The starting design was a 68-residue minibinder modelled against a plasmid pRiA4b ORF-3 family protein from Lachnospiraceae. Its long strand paired with the target's strands through backbone hydrogen bonds, and two helices lay across the neighbouring surface.

Target sequence (possibly a single domain): MIIQIKENATLDDLDRFIRDIWVECCGHLSAFEIDGVSYEREPDDDFGWGEPAKSTNHTLKQVLTTGMIFNYEYDFGSTTEIMVKVLDHYSAQKQNEKVVILSRNNPPQFACSICGNQKATWINAFRIYDEDLFWCEECVNKLEEGELEAYENDVCFLPITNSPRMGVCGYEGSDIYPEQFEPDIPK

Starting design: MIDISKYIIIALYALSNKSFKSKKLKKMLERWKEEQEQWEKWYKGNIYHNGLSPEEMAKELQAEFKKR

Modelled complex:
């Protein structure tokens, strides 16, 4: 996705945005890695065998320059990795919003892995490593009514989301951002 | 008289999830990477030529995506 963010916003503000739109499931740790330096919300110097981590309480204008490419990681156990590119830095008419979404990736579409006939709306989190993970509403209802007796795997249904975190750690989508994004047209 | 602020344009790429072993989930990530590369290319080609506002950029990006 492409966003506009105020230059005086912090890396913490960017972390909150990434959590809110794509990754927040249950409050895991996250970090930016910029030019070999780790930036964390609550840095711990016990990892000082390398370079010490810095706080995310730095403004973007202090840390970022156009053309930079760096990494963001959420959850150090079941890691979701996001690459960040700084495309531009410019002046414009002031806006109230700290972050504006300019574009977003398209929501994924999957056929039901069980029947093959309908669009899936559910992912079986217990089958994230397998190919029988996508379920439509009809097949979920059939399973719950005992009409799929040949299916012997355990189930944990989560919604299919427009997120690189779908099916992981109970992720249920964003409460703040819609799955399909259309830009506002303000006057 | 005109309120001016400074802004940074950032691209976010979903690269990987350690739990994604399914071919369909990996293919989804690759499709999103391709989409994002096309949008970044469009942004660079248009912002330096046209001087679009953030709202105009968002509308043009969405329109260009629908063509592809």
């Amino acid at each position: 996705m492409i966003i506009q963010i105020k230059e005086n916003a912090t890396l913490d503000d960017l972390d909150r945005f990434i959590r809110d739109i794509w990754v927040e499931c249950c409050g895991h740790l996250s970090a930016f890695e910029i030019d070999g330096v780790s930036y964390e919300r609550e840095p711990d110097d016990d990892f000082g065998w390398g370079e010490p981590a810095k706080s995310t309480n730095h403004t973007l204008k202090q840390v970022l320059t156009t053309g930079m490419i760096f990494n963001y990681e959420y959850d150090f156990g079941s890691t979701t990795e996001i690459m960040v590119k700084v495309l531009d830095h410019y002046s414009a008419q002031k806006q109230n919003e700290k972050v504006v979404i300019l574009s977003r990736n398209n929501p994924p579409q999957f056929a039901c892995s069980i029947c093959g006939n309908q669009k899936a709306t559910w992912i079986n989190a217990f089958r994230i490593y397998d190919e029988d993970l996508f379920w439509c509403e009809e097949c979920v209802n059939k399973l719950e009514e005992g009409e799929l007796e040949a299916y012997e795997n355990d189930v944990c249904f989560l919604p299919i989301t427009n997120s690189p975190r779908m099916g992981v750690c109970g992720y249920e989508g964003s409460d703040i951002y819609p799955e399909q994004f259309e830009p506002d047209i303000p006057k | 008289m005109i309120d001016i602020s400074k802004y940074i344009i950032i691209a976010l790429y979903a690269l990987s999830n350690k739990s994604f072993k399914s071919k369909k989930l990996k293919k989804m990530l690759e499709r999103w990477k391709e989409e994002q590369e096309q949008w970044e290319k469009w942004y660079k080609g248009n912002i330096y030529h046209n001087g679009l506002s953030p709202e105009e950029m968002a509308k043009e990006l969405q329109a260009e995506f629908k063509k592809r």

On the binder's strand, Leu12 sat in a hydrophobic pocket around target Phe17, Ile18 and Trp22. The first helix presented Leu25, Trp32 and Trp39, while the second crossed target Leu102. All structures and binding effects described here were computed, and none was measured in a laboratory. Each variant was compared with the parent sequence, meaning the best design up to that point.

## Variant 1: L15I

Binder Leu15 lay against target Glu81 and Met83 and paired with the Glu81 backbone. L15I was worth a look, because it did not move predicted binding. Isoleucine kept the same contacts, suggesting that either branching pattern suited this strand position. The parent sequence was retained.

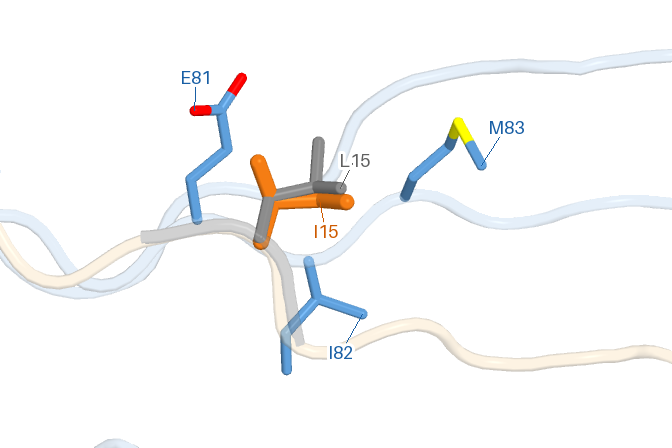
Binder edit L15I, with the old side chain gray, the new one orange, and target Glu81, Ile82 and Met83 blue. Throughout, dashed lines are the polar contacts of just the one model drawn; the text goes by what most predictions agree on, which may be fewer bonds.

## Variant 2: E35Q

Binder Glu35, in the first helix, touched target Asn106 and hydrogen-bonded to its backbone. With E35Q made, binding was predicted to be comparable. Glutamine found no lasting partner, so the original contact probably contributed little. The edit was not kept.

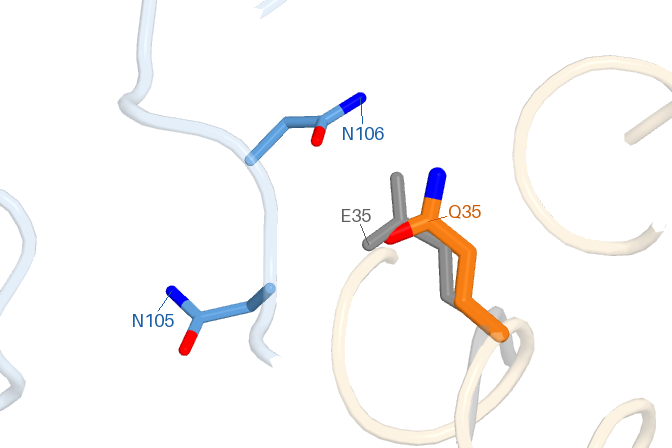
Binder edit E35Q, with target Asn105 and Asn106.

## Variant 3: A58K

Binder Ala58, in the second helix, rested on target Leu102. The prediction for A58K: no real change in binding. Lysine only grazed target Val100 and Leu102, which presumably offered its charge nothing useful. The parent sequence stood.

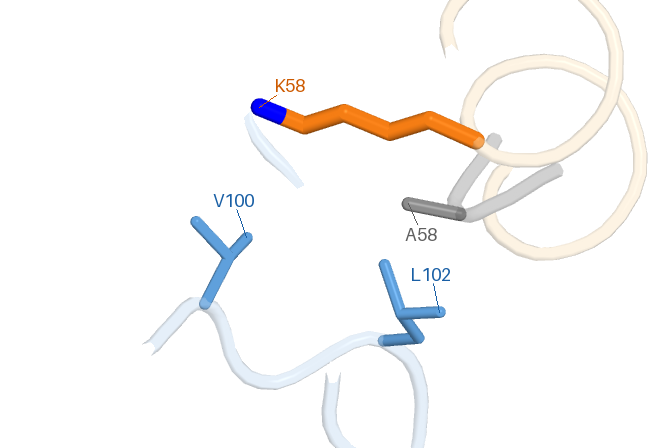
Binder edit A58K near target Val100 and Leu102, with the old binder laid onto the new pose.

## Variant 4: I4R

Binder Ile4 touched target Ala92 from the loop before the strand. When the consequences of I4R were computed, binding held. Arginine kept that contact and added a hydrogen bond to the backbone of target Ser91, apparently too little to matter alone. The parent sequence was unchanged.

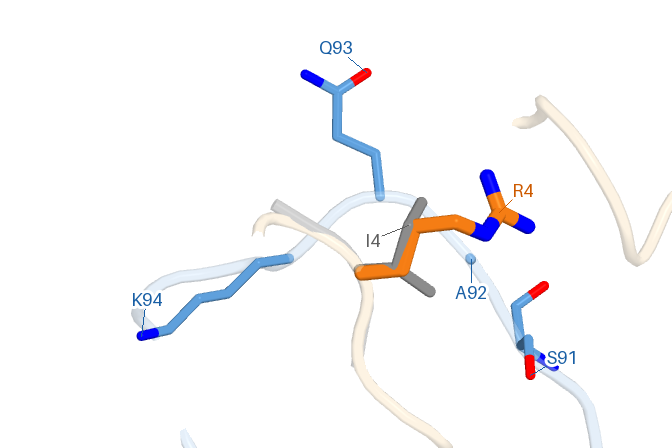
Binder edit I4R, with target Ser91 through Lys94.

## Variant 5: I4R, Q36V, Y43F

I4R, beside target Ala92, returned with Q36V and Y43F in the first helix. Binder Gln36 had hydrogen-bonded to the backbone of target Met1, and binder Tyr43 had touched target Leu87 and hydrogen-bonded to Asp88. The combination merited a look, because it improved predicted binding.

The arginine bonded to both backbone and side chain of target Ser91. The valine brushed target Met1, Ile2 and Asn105, and the phenylalanine settled against Ile2, Leu87 and Leu102. A less polar helix face may have suited this greasy patch, although neither helix edit was tested alone. All three edits entered the parent sequence.

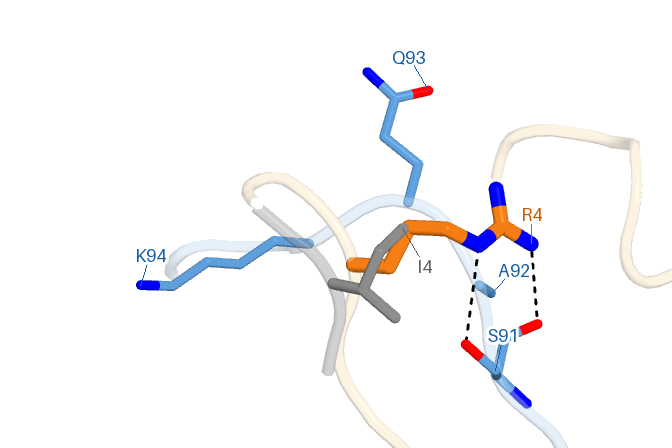
Binder edit I4R in the combined variant, with target Ser91 through Lys94.

## Variant 6: I10L

Binder Ile10, on the strand, contacted target Ile3 and Ile5. With I10L in place, binding was expected to be similar. Leucine also reached target Leu14, Val84 and Val86, but binder Leu12 lost target Phe17, so the packing may simply have been redistributed. The edit was left out.

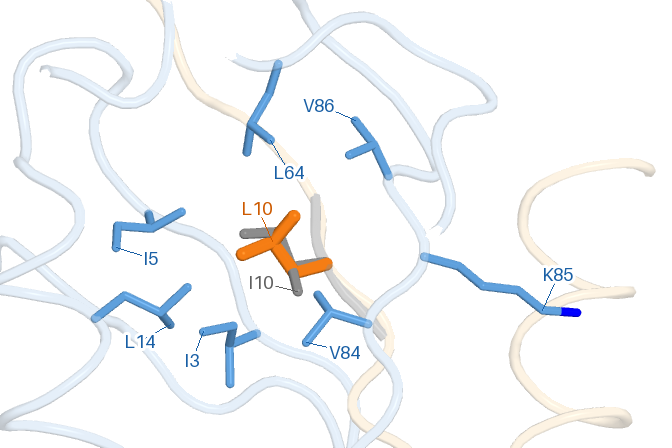
Binder edit I10L among target Ile3, Ile5, Leu14, Val84 and Val86.

## Variant 7: L12E, K23R, W32L

Binder Leu12 occupied the hydrophobic pocket, Lys23 made a backbone hydrogen bond to target Asp130, and binder Trp32 spanned target Asn105, Pro108 and Asn162 through Pro164. L12E with K23R and W32L: a worse predicted binder.

The glutamate retained only target Met1 and Trp22, and the leucine only Asn105, while the arginine formed a salt bridge with target Glu131. Charge in the pocket and loss of the broad ring were both plausible costs, but could not be separated. None of the edits was kept.

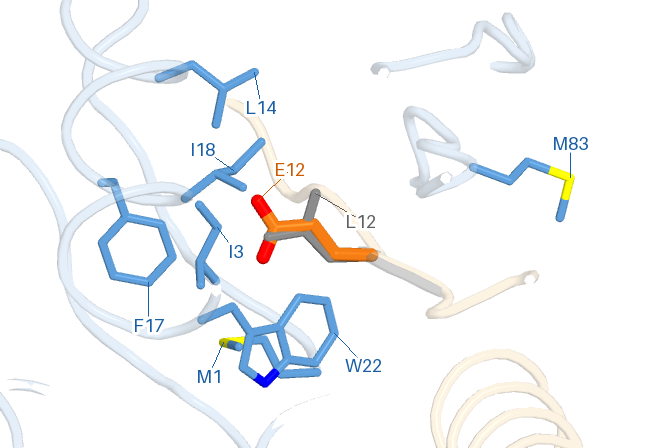
Binder edit L12E, with target Met1, Phe17, Ile18 and Trp22.

## Variant 8: L12F, L25M, E40D

L12F altered the same pocket residue, alongside L25M and E40D. Binder Leu25 had nestled among target Phe110, Leu133, Phe134 and Met166, and binder Glu40 had formed a salt bridge with target Lys85. The computed consequence was that binding worsened.

Phenylalanine kept the pocket contacts and added target Ile3, methionine traded target Leu133 for Ile123, and aspartate preserved the salt bridge. These contacts did not clearly explain the decline, though binder Trp32 and Glu35 lost hydrogen bonds to target Asn105. The parent sequence stayed.

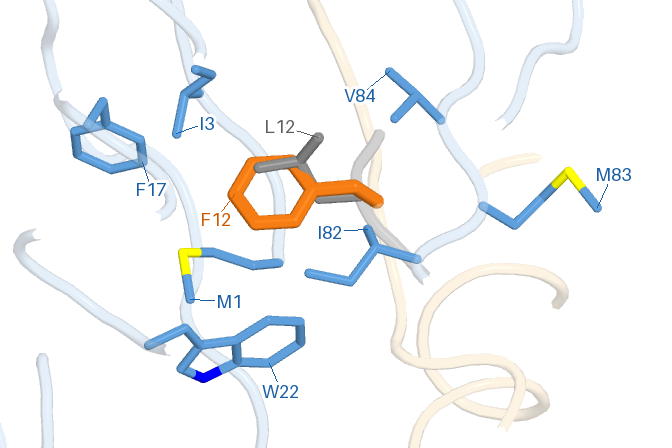
Binder edit L12F, with target Ile3, Phe17, Trp22, Ile82 and Val84.

## Variant 9: P54A

Binder Pro54, in the second helix, leaned on target Gln95 and Val100. P54A deserved a look, because it improved modelled binding. Alanine stayed against target Gln95, and its backbone hydrogen-bonded to target Gln4 and Gln93. Proline lacks an amide hydrogen and restricts the backbone, so removing it probably made these bonds possible. P54A joined I4R, Q36V and Y43F in the parent sequence.

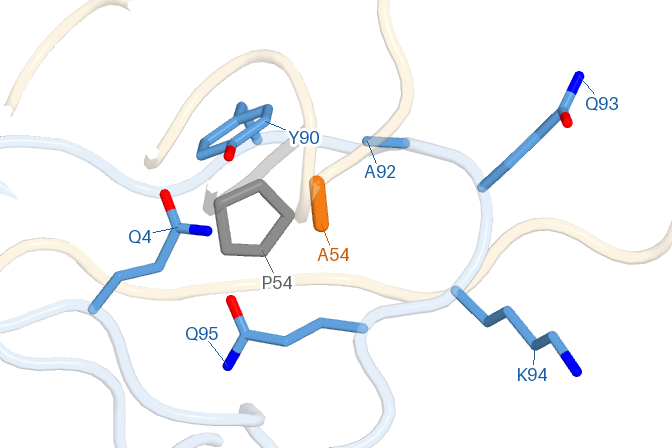
Binder edit P54A near target Gln4, Gln93 and Gln95, with the old binder laid onto the new pose.

## Variant 10: K21V, L29M, W39E

Binder Lys21, in the loop after the strand, touched target Ile128 and Tyr129. Binder Leu29 met target Pro164, and binder Trp39 covered target Ile2 and Ser103 through Asn105. With K21V, L29M and W39E made, binding was predicted to be poorer.

Valine lost target Ile128, methionine kept Pro164, and glutamate touched Ile2 and hydrogen-bonded to Ser103 but gave up Arg104 and Asn105. Reduced packing at binder position 21 or 39 may have been responsible. The edits were dropped.

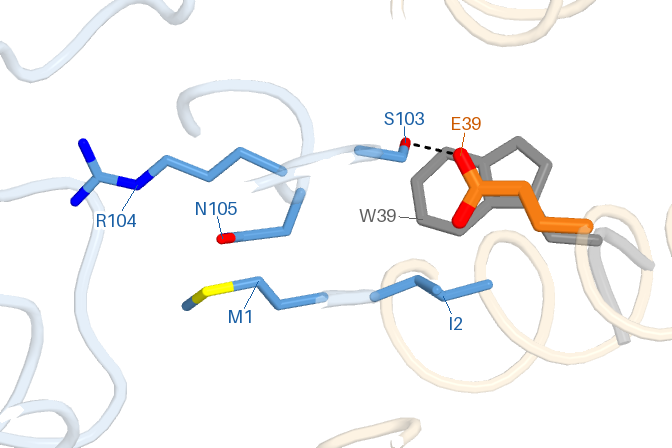
Binder edit W39E, with target Ile2, Ser103, Arg104 and Asn105.

## Variant 11: S16G

Binder Ser16 hydrogen-bonded to target Glu81 through both backbone and side chain. S16G: a weaker binder in the prediction. Only the backbone bond remained, and the missing hydroxyl and glycine's flexibility probably loosened this end of the strand. Serine was retained.

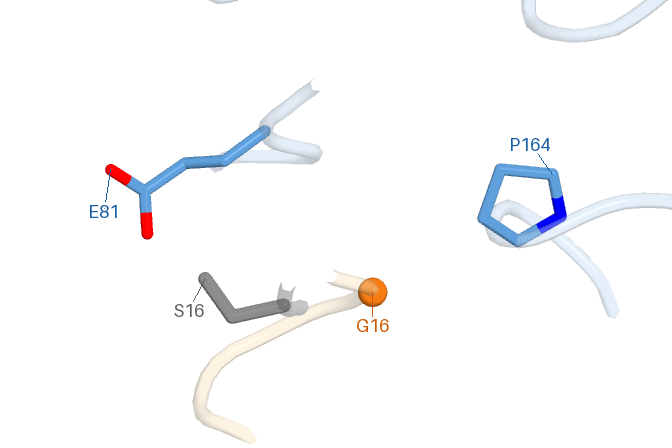
Binder edit S16G, with target Glu81 and Pro164.

## Variant 12: W39Q

W39Q changed only binder Trp39, which lay over target Ile2 and Ser103 through Asn105. As a consequence, predicted binding worsened greatly. Like glutamate before it, glutamine touched target Ile2 and hydrogen-bonded to Ser103 but lost Arg104 and Asn105. A polar bond was apparently no substitute for the broad indole surface. The edit was not carried forward.

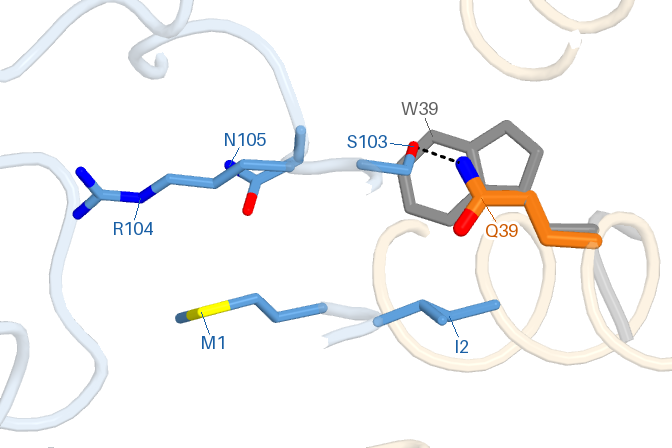
Binder edit W39Q, with target Ile2, Ser103, Arg104 and Asn105.

## Variant 13: W32N

Binder Trp32 bridged two target loops, one bearing Asn105 and Pro108 and the other Asn162 through Pro164. W32N was worth examining, because it impaired predicted binding. Asparagine held only target Asn105, as leucine had earlier, suggesting that a large ring was needed to reach both loops. Tryptophan stayed.

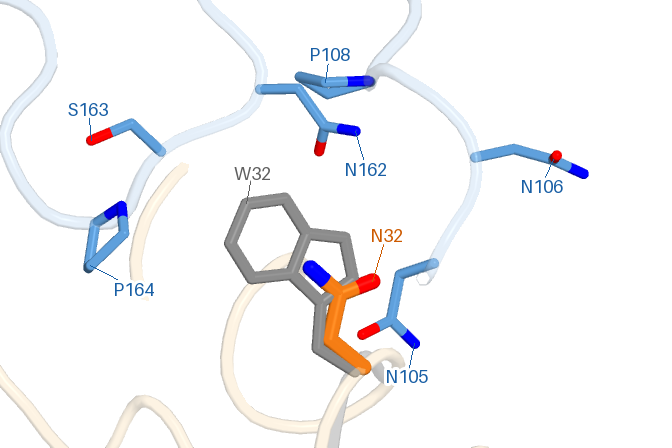
Binder edit W32N, with target Asn105, Pro108 and Asn162 through Pro164.

## Variant 14: L25F, E40V, A58I

Binder Leu25 sat in the cluster around target Phe110, binder Glu40 paired with target Lys85, and binder Ala58 now just skimmed target Gln4, Val100 and Leu102. Once L25F, E40V and A58I were made, binding was expected to be far poorer.

Phenylalanine met target Pro164 and Met166 but lost Phe110, Leu133 and Phe134. Valine gave up the salt bridge, and isoleucine rested on target Leu102. An ill-fitting ring and the missing charge pair may both have contributed. The parent sequence was retained.

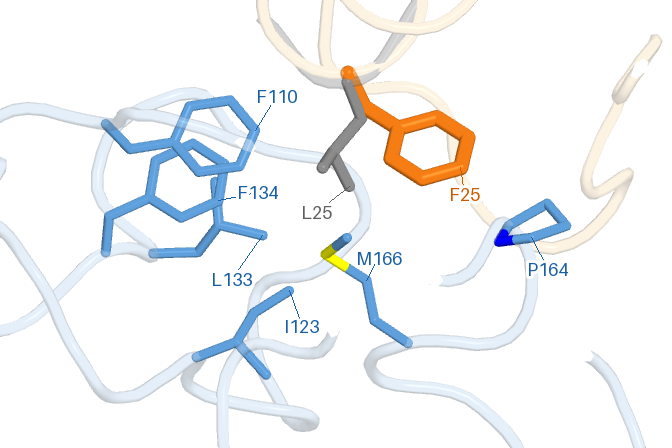
Binder edit L25F, with target Phe110, Leu133, Phe134, Pro164 and Met166.

## Variant 15: K21F

Binder Lys21 lay along target Ile128 and Tyr129. K21F: a much worse predicted binder. Phenylalanine touched the same residues, and although binder Ser22 lost target Tyr129, the contacts did not account for so large a drop. Lysine was kept.

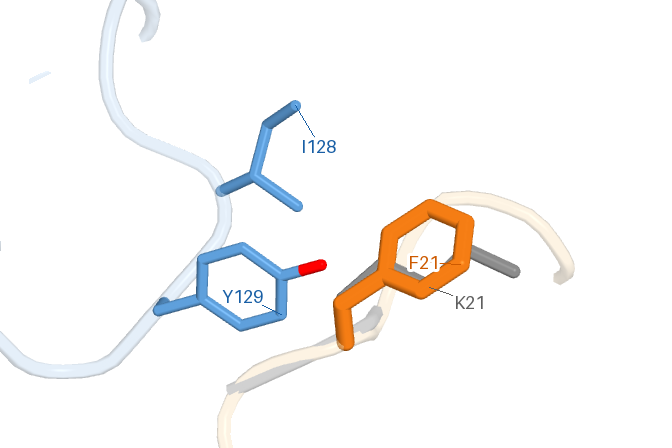
Binder edit K21F, with target Ile128 and Tyr129.

## Variant 16: I9V, S22K, K24A

Binder Ile9 reached from the strand to target Gln4, Leu87, Asp88, Tyr90 and Leu102. Binder Ser22 and the Lys24 backbone hydrogen-bonded to target Asp130, and that lysine also touched target Phe110 and Phe134. When I9V, S22K and K24A were modelled together, binding worsened sharply.

Valine lost target Gln4 and Leu102, and alanine kept only Phe134. The new lysine lay along the target loop, but both bonds to Asp130 were gone. Thinner packing and a looser hold on that loop were possible causes. The edits were discarded.

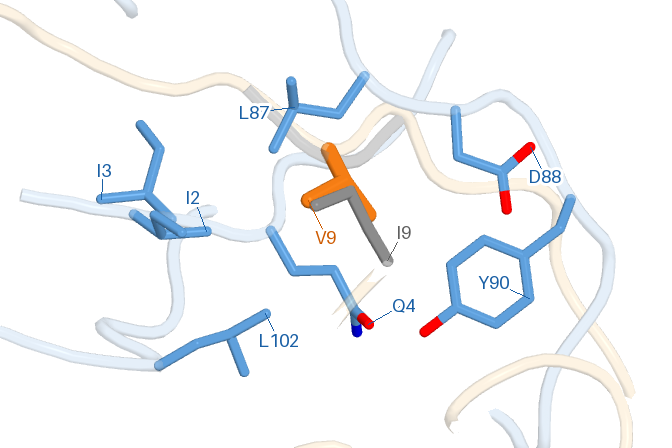
Binder edit I9V, with target Gln4, Leu87, Asp88, Tyr90 and Leu102.

## Variant 17: Y7I, I47V, K66F

Binder Tyr7, on the strand, contacted target Gln4, Lys6, Tyr90, Ala92 and Lys94 and hydrogen-bonded to the Gln95 backbone. Binder Ile47 and Lys66 touched target Asp88 and Ile185, respectively. Y7I with I47V and K66F was worth a look, because it impaired computed binding.

The new isoleucine kept only target Gln4 and Tyr90, and the other two residues made no persistent contact. Any of these losses could have mattered. The parent sequence stood.

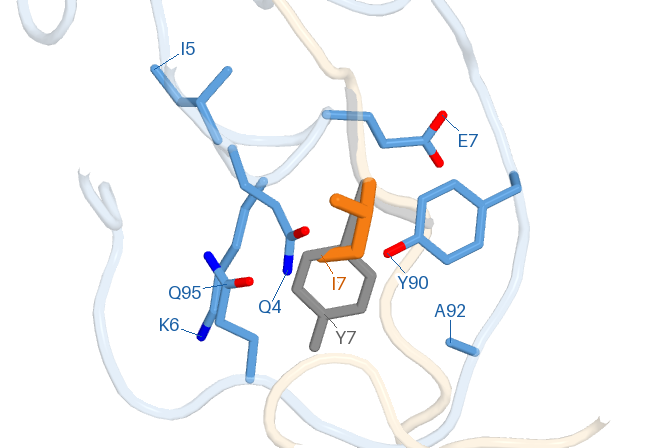
Binder edit Y7I, with target Gln4, Lys6, Tyr90, Ala92 and Gln95.

## The resulting design

The best design was variant 9, carrying I4R, Q36V, Y43F and P54A. It was predicted to bind far better than the starting design, and its interface was modelled with confidence.

Final sequence: MIDRSKYIIIALYALSNKSFKSKKLKKMLERWKEEVEQWEKWFKGNIYHNGLSAEEMAKELQAEFKKR

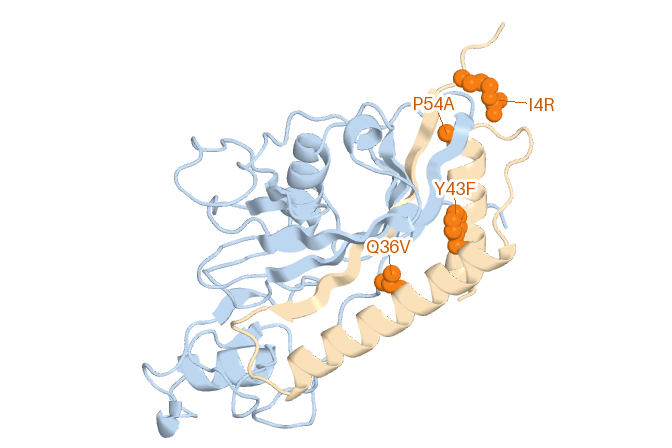
The whole final complex, with the target pale blue, the binder pale orange, and side chains that differ from the start as orange spheres.

## What the target wanted

The predictions favored a backbone-paired binder strand, with Tyr7 reaching target Gln95, Ile9 reaching target Leu102, leucine in the pocket at position 12, and a hydroxyl at 16 for target Glu81. In the binder's first helix they favored broad aromatic rings at 32 and 39, both supported by single edits, as were lysine at loop position 21 and alanine in place of proline at 54.

Support for binder Ser22, Lys24, Leu25, Glu40 opposite target Lys85, and nonpolar residues at binder positions 36 and 43 came only from combined edits, as did that for positions 7, 9 and 12. Positions 4, 10, 15, 35 and 58 tolerated the single edits tried.

The predictions argued most clearly against smaller polar replacements for either binder tryptophan, glycine at 16 and phenylalanine at 21. More tentatively, they disfavored charge at 12 and aromatic bulk at 12 or 25.